Engineer: The target is an integrase zinc-binding domain-containing protein from Glomeraceae.

Target sequence: MEYTFISRNTFNEIVENYITSLPTSKQEKALINIDLLNKIKEILLNPKDQNIYNKLTRDWAKKKFKLQEITPNDYRVIVKASNNPVLTVENMYEILCQTHAEITQHGGQKQTWKSVTEKWGWIKQDIVEKFINNCTICAVRKPSFHPLAAKPIIAKNFLSHVQVNC

Starting minibinder: HIMARLLSRMIGLVDKAASFLLYSPDDKRDDLIDRLYDIEARLRNLRDRIRNGQPSSLEEFRQLHREMIVALREVEAAAREIARAQ

Structure prediction before any mutation:
């Protein structure tokens, strides 16, 4: 599948700008990369070990996350607040591209956000918004009315797959 | 050792305050949380040095106590603000 909405380099800039815009104290935990995910998993697998990482990181990991066993001895990290698996920075570009491609209409910020948060945890609305705003396909498309006034039910079902809003 | 017992009480207070903020519904106080965990780490280091007969100073204790008092007052203010928002 072609994901020509935004380049990976542009997405990486969006992520970096988001992180650097935050107060320093929020930057380390705002998004979860694979290294941090591995630290969280290690803490949750060894909850009594006080010799790994600092106390704040251990307490934070235990409060915000839990493990889900996928198969024996194979765990993934779940965000407690949403009960969804963590979306890492490394997978975020591909997941956003895939989710947005399933919604082909301009104005898919709300639908893209809903679709991503239904399956994934620890994502930021600002990043999703900036991803959509920097989509070259969405930027050059004019919203077009799809005159389906005679069959609103059909238009509503069609709109769930094609975003036509102005 | 009397100093070690005082430090243990201070550690307990700081730990409870940090836990309260960490479990709170908002995320506005990450700087204060960081300060509390830093204070706790330094309190534990001082207590460990005293228990092991290592160098320590009364001025270091006084400075940590002052920092703890300031941070705990900020936690009290935060708790009132959180309560009003609910």
């Amino acid at each position: 599948m072609e994901y020509t909405f935004i380049s990976r380099n542009t997405f990486n800039e969006i992520v970096e700008n988001y992180i650097t815009s935050l107060p320093t104290s929020k930057q380390e935990k705002a998004l979860i990369n694979i290294d941090l995910l591995n630290k969280i998993k290690e803490i949750l697998l060894n909850p009594k070990d006080q010799n790994i990482y600092n106390k704040l990181t251990r307490d934070w990991a235990k409060k915000k996350f839990k493990l889900q066993e996928i198969t024996p001895n194979d765990y993934r990290v779940i965000v407690k607040a949403s009960n969804n698996p963590v979306l890492t920075v490394e997978n975020m570009y591909e997941i956003l591209c895939q989710t947005h491609a399933e919604i082909t209409q301009h104005g898919g910020q709300k639908q893209t956000w809903k679709s991503v948060t239904e399956k994934w945890g620890w994502i930021k609305q600002d990043i999703v918004e900036k991803f959509i705003n920097n989509c070259t396909i969405c930027a050059v498309r004019k919203p077009s009315f799809h005159p389906l006034a005679a069959k609103p039910i059909i238009a509503k079902n069609f709109l769930s797959h094609v975003q036509v809003n102005c | 050792h009397i100093m070690a017992r005082l430090l243990s009480r201070m550690i307990g207070l700081v730990d409870k305050a940090a836990s309260f903020l960490l479990y709170s519904p908002d995320d506005k106080r990450d700087d204060l949380i960081d300060r509390l965990y830093d204070i706790e780490a330094r309190l534990r280091n001082l207590r460990d040095r005293i228990r092991n007969g290592q160098p320590s100073s009364l001025e270091e204790f006084r400075q940590l106590h002052r920092e703890m008092i300031v941070a705990l007052r900020e936690v009290e203010a935060a708790a009132r603000e959180i309560a009003r928002a609910q």

All structures and outcomes here are computed rather than measured, with each effect resting on how a structure prediction model rates the interface.

The first trial is D30N, in the binder's second helix. How does it fare?

Analyst: Predicted affinity is lower, so the start remains the incumbent. Asp30 rests against the target's Lys26, whereas the asparagine variant cannot be placed reliably. Asparagine has a similar size but no charge, so lost attraction to the lysine may be the cause.

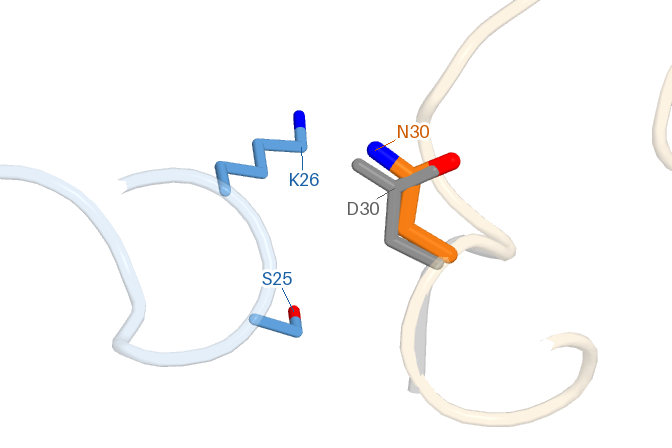
D30N overlaid on the earlier pose near target Ser25 and Lys26, with the old side chain gray, the new one orange and target residues blue. Dashes in these pictures mark polar contacts in a single prediction; the text counts only contacts that most of the models share.

Engineer: What about S24Q, in the loop after the first helix?

Analyst: It outperforms the start in silico and becomes the incumbent. Neither serine nor glutamine holds a consistent contact with the target here. The binder's pose shifts, but the contacts don't explain the gain.

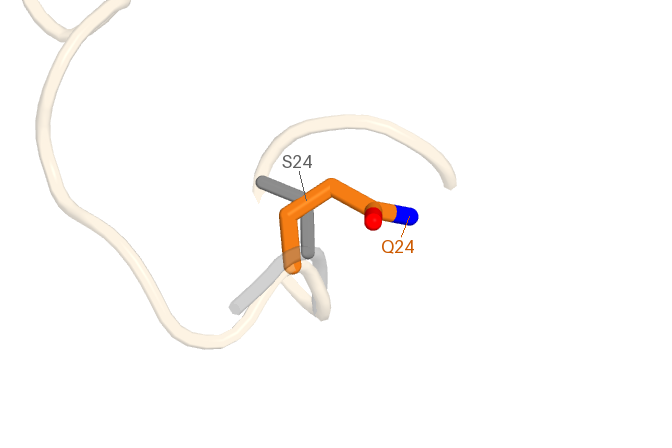
S24Q, with no target residue near enough to be drawn.

Engineer: With Gln24 in place, what does D30W do?

Analyst: It is computed to be strongly unfavorable and is dropped. Asp30 lies against target Lys26, and with tryptophan no dependable pose emerges. This incumbent may be unable to trade that charge for a bulky ring.

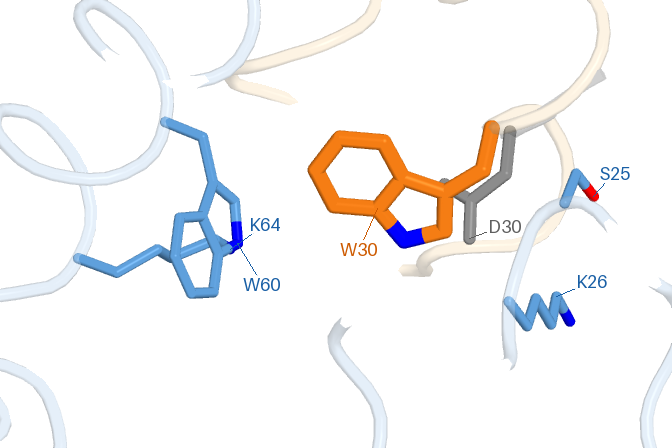
D30W overlaid on the earlier pose, with target Ser25, Lys26, Trp60 and Lys64.

Engineer: And Y23D, at the end of the first helix?

Analyst: Predicted affinity is much higher, and the edit is kept. Tyr23 lies against target Lys63 and makes a backbone hydrogen bond to it. Asp23 keeps the packing and forms a salt bridge, which suggests that this lysine prefers an opposite charge to an aromatic neighbor. The binder's Ser19 also gains a hydrogen bond to Lys63, and its Leu22 now presses against that lysine too.

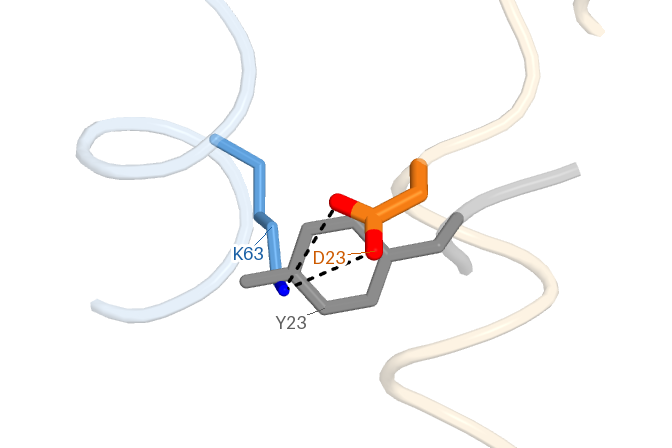
Y23D beside target Lys63.

Engineer: D30W comes up again, now on the incumbent carrying Asp23. What happens?

Analyst: This time it is computed to be favorable and is carried forward. Asp30 contacts target Ser25 and Lys26, with a salt bridge to the latter. Trp30 gives up that bridge, but hydrogen-bonds to the Ser25 backbone and spreads across target Ser25, Lys26, Lys29, Leu56 and Trp60. Binder Asp27 also gains packing against Lys26. Only Y23D separates the two tryptophan trials, so Asp23 may settle the binder in a way that accommodates the ring.

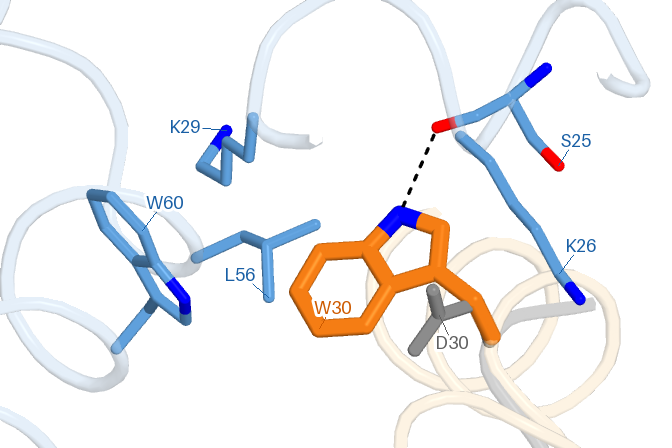
D30W among target Ser25, Lys26, Lys29, Leu56 and Trp60.

Engineer: How does L22D, in the first helix, compare?

Analyst: It underperforms the incumbent in silico by a wide margin. Leu22 nestles among target Leu56, Asp59, Trp60 and Lys63, with a backbone hydrogen bond to Lys64. The variant has no trustworthy pose. Aspartate probably suits this partly hydrophobic patch poorly, and Asp59 could repel it. Leucine stays.

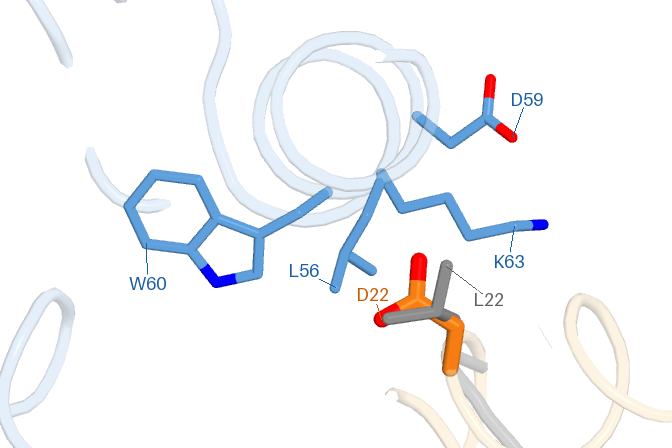
L22D overlaid on the earlier pose, with target Leu56, Asp59, Trp60 and Lys63.

Engineer: What about D23R, one residue along?

Analyst: Predicted affinity is far lower, so Asp23 is retained. Its salt bridge to target Lys63 needs a negative charge, and arginine would bring a positive one. Repulsion is a reasonable inference, though the variant's placement is too uncertain to show it.

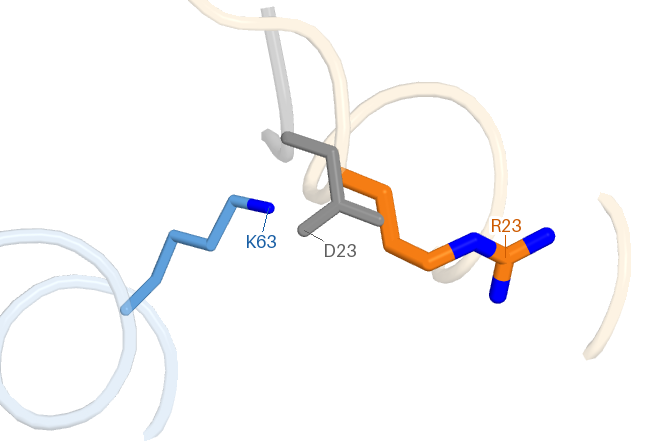
D23R beside target Lys63.

Engineer: The next trial combines S19E in the first helix with D31N and D34V in the second. What is the result?

Analyst: Predicted affinity is about the same, and the incumbent stands. Glu19 replaces serine's hydrogen bond to target Lys63 with packing and a salt bridge. Asn31 hydrogen-bonds to target Ser25 as Asp31 does, and either residue at 34 only grazes target Ser25 and Leu56. Meanwhile, binder Leu22 loses its contact with Leu56. The edits could each be neutral or could offset one another.

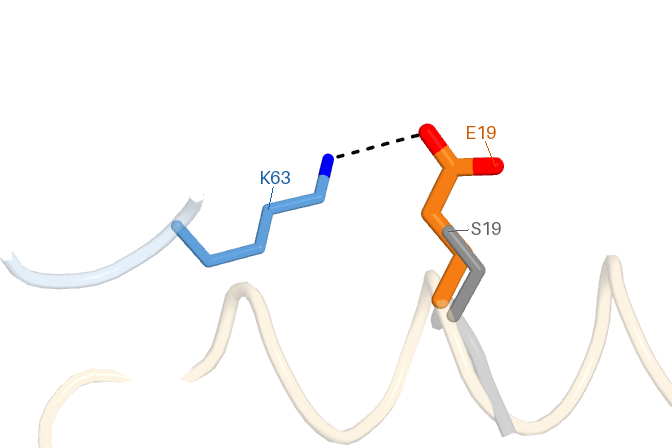
S19E beside target Lys63.

Engineer: Back at binder position 22, what does L22K give?

Analyst: It is computed to be highly unfavorable and is discarded. Leucine's fit against target Leu56, Asp59, Trp60 and Lys63 gives way to an unresolved pose. Lysine might in principle pair with Asp59, but both charges now fare badly here, which points to a need for nonpolar packing.

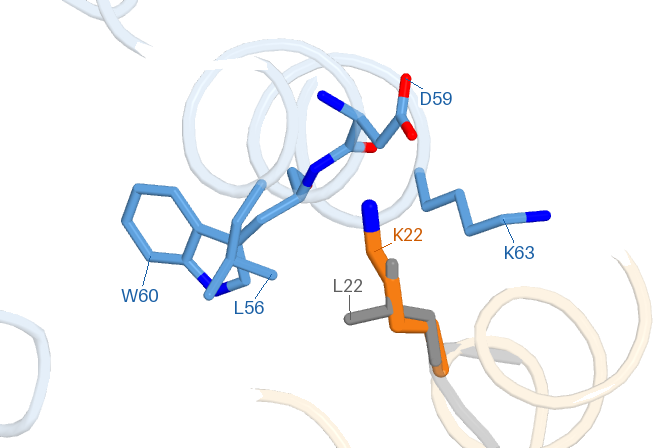
L22K overlaid on the earlier pose, with target Leu56, Asp59, Trp60 and Lys63.

Engineer: How about L6Q in the first helix, together with D34V and E40T in the second?

Analyst: The variant ties with the incumbent in silico and is not adopted. Position 6 has no lasting target contact either way, and Val34 merely brushes target Leu56. Thr40 loses the packing and salt bridge that Glu40 makes with target Lys55, and binder Arg44 ends up near that like charge. Binder Asp15 loses its own bridge to Lys55 but escapes the negative charge of target Asp59, while binder Leu22 parts from Leu56. The contacts don't explain why these losses cost so little.

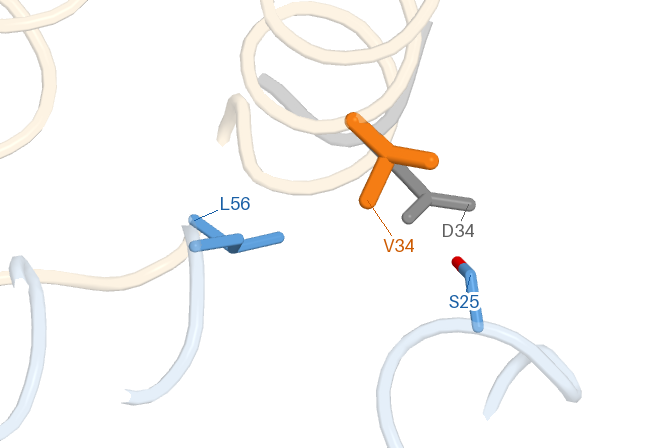
D34V near target Ser25 and Leu56.

Engineer: And L22Y?

Analyst: Predicted affinity is much lower, so Leu22 stays again. Tyrosine is uncharged, yet yields no credible pose. The space that leucine fills beside target Leu56 and Trp60 may not admit a larger ring with a polar tip. Together, the three replacements suggest that shape matters as well as hydrophobicity.

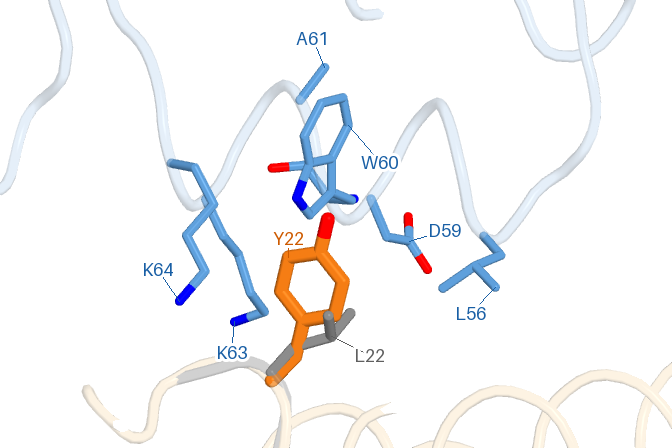
L22Y overlaid on the earlier pose, with target Leu56, Asp59, Trp60, Ala61, Lys63 and Lys64.

Engineer: What comes of E40D, combined with E59D and A85R in the binder's third helix?

Analyst: The set underperforms severely in silico, leaving the incumbent unchanged. Of the three original binder residues, only Glu40 consistently touches the target, at Lys55, and the variant cannot be positioned with confidence. A shorter acid might reach that lysine poorly, but the earlier trial containing Thr40 loses the bridge with little net effect. The blame cannot be assigned to any one edit.

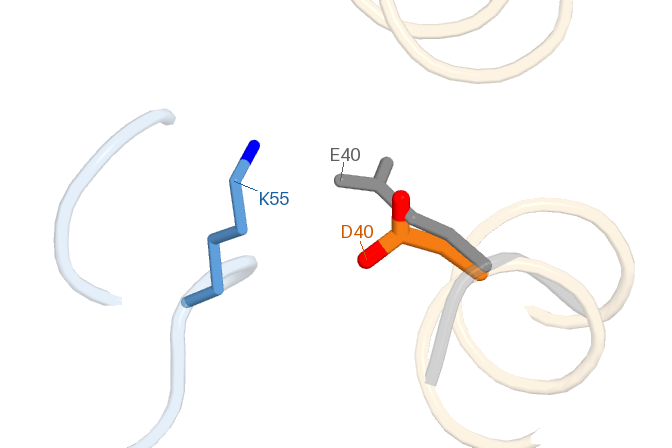
E40D overlaid on the earlier pose beside target Lys55.

Engineer: What does K28G do in the binder's loop?

Analyst: It is computed to be very unfavorable and is not kept. Lys28 only skims target Lys26, and Gly28 has similarly faint contact with Ser25 and Lys26. The pose moves, however. Binder Ile33 gains contact with target Leu56 as binder Leu22 loses it, and binder Asp15 leaves target Lys55 and Asp59. Glycine's flexibility may loosen the loop that positions the two helices.

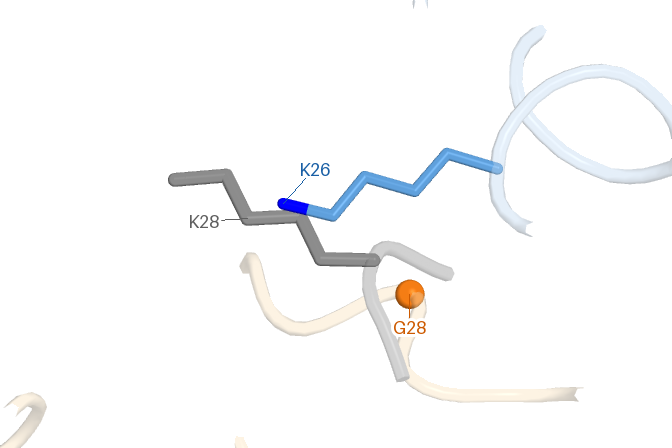
K28G near target Lys26, with the old binder overlaid on the new pose.

Engineer: How do K28D, W30M and D34V fare together?

Analyst: They outperform the incumbent in silico, and all three are carried forward. Asp28 stays at the fringe of target Lys26, as Val34 does with target Ser25 and Leu56. Met30 retains only the Ser25 packing from tryptophan's broad footprint. Binder Asp31 gains a backbone hydrogen bond to Ser25, while binder Asp27 loses one to Lys26. An acid at 28 may suit the nearby lysine, but the contacts don't clearly explain the gain, and no edit is isolated.

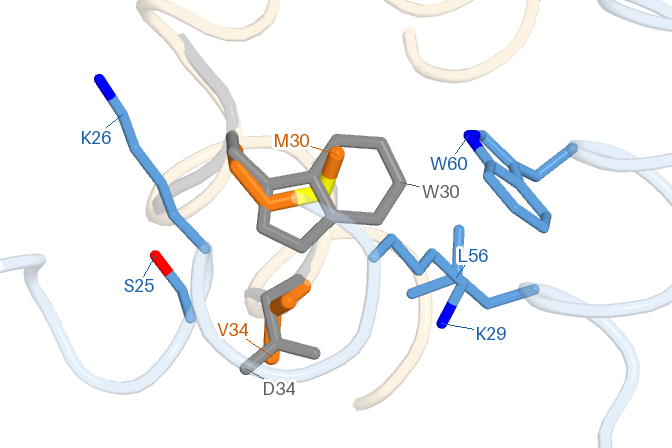
W30M and D34V with target Ser25, Lys26, Lys29, Leu56 and Trp60.

Engineer: From there, what about M30G?

Analyst: Predicted affinity is far lower, and methionine stays. Met30 sits against target Ser25, which glycine hardly reaches, and binder Asp27 loses its salt bridge to target Lys26. Removing the side chain probably costs packing, and glycine may also destabilize the start of the helix.

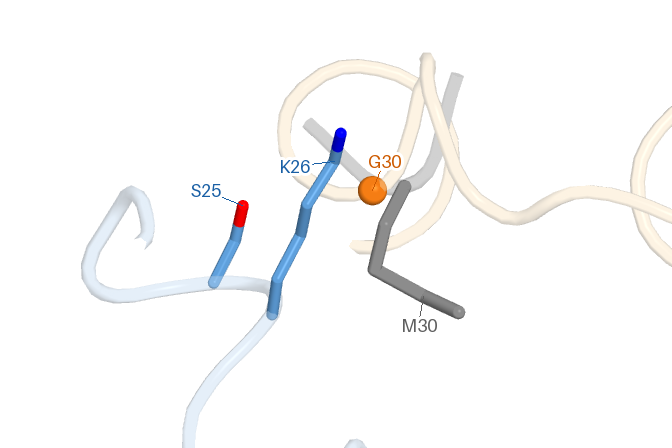
M30G near target Ser25 and Lys26.

Engineer: Which design ranks best overall?

Analyst: The one carrying Y23D, S24Q, K28D, D30M and D34V relative to the start. Its predicted affinity is much higher, and its interface is modelled with confidence.

Final sequence: HIMARLLSRMIGLVDKAASFLLDQPDDDRMDLIVRLYDIEARLRNLRDRIRNGQPSSLEEFRQLHREMIVALREVEAAAREIARAQ

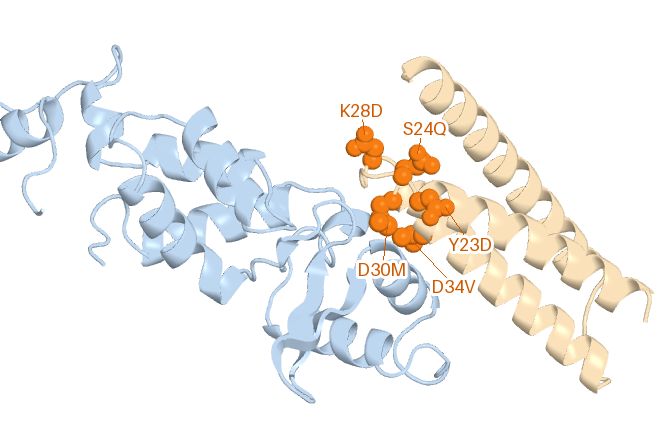
The final complex, with the target pale blue, the binder pale orange and side chains that differ from the start as orange spheres.

Engineer: So what does this target want from a binder?

Analyst: The predictions favor a nonpolar anchor with acids nearby to meet the target's lysines. The clearest preferences are leucine at binder position 22, against target Leu56 and Trp60, and aspartate at 23, paired with target Lys63. Glutamine is favored at 24, where the final design makes a backbone hydrogen bond to target Lys64. Once Asp23 is present, position 30 suits a substantial packing side chain, methionine or tryptophan, against target Ser25.

Around these, binder Asp27 pairs with target Lys26, binder Asp31 hydrogen-bonds to Ser25, and binder Tyr37 lies across target Lys55, Leu56 and Asp59, though no trial isolates their roles. Binder Asp15 and Glu40 form salt bridges to Lys55 that appear dispensable in one combination.

The predictions disfavor a charge or tyrosine at 22, arginine at 23, and glycine at 28 or 30. They also favor judging an edit in context, since tryptophan at 30 helps only after Asp23 is in place.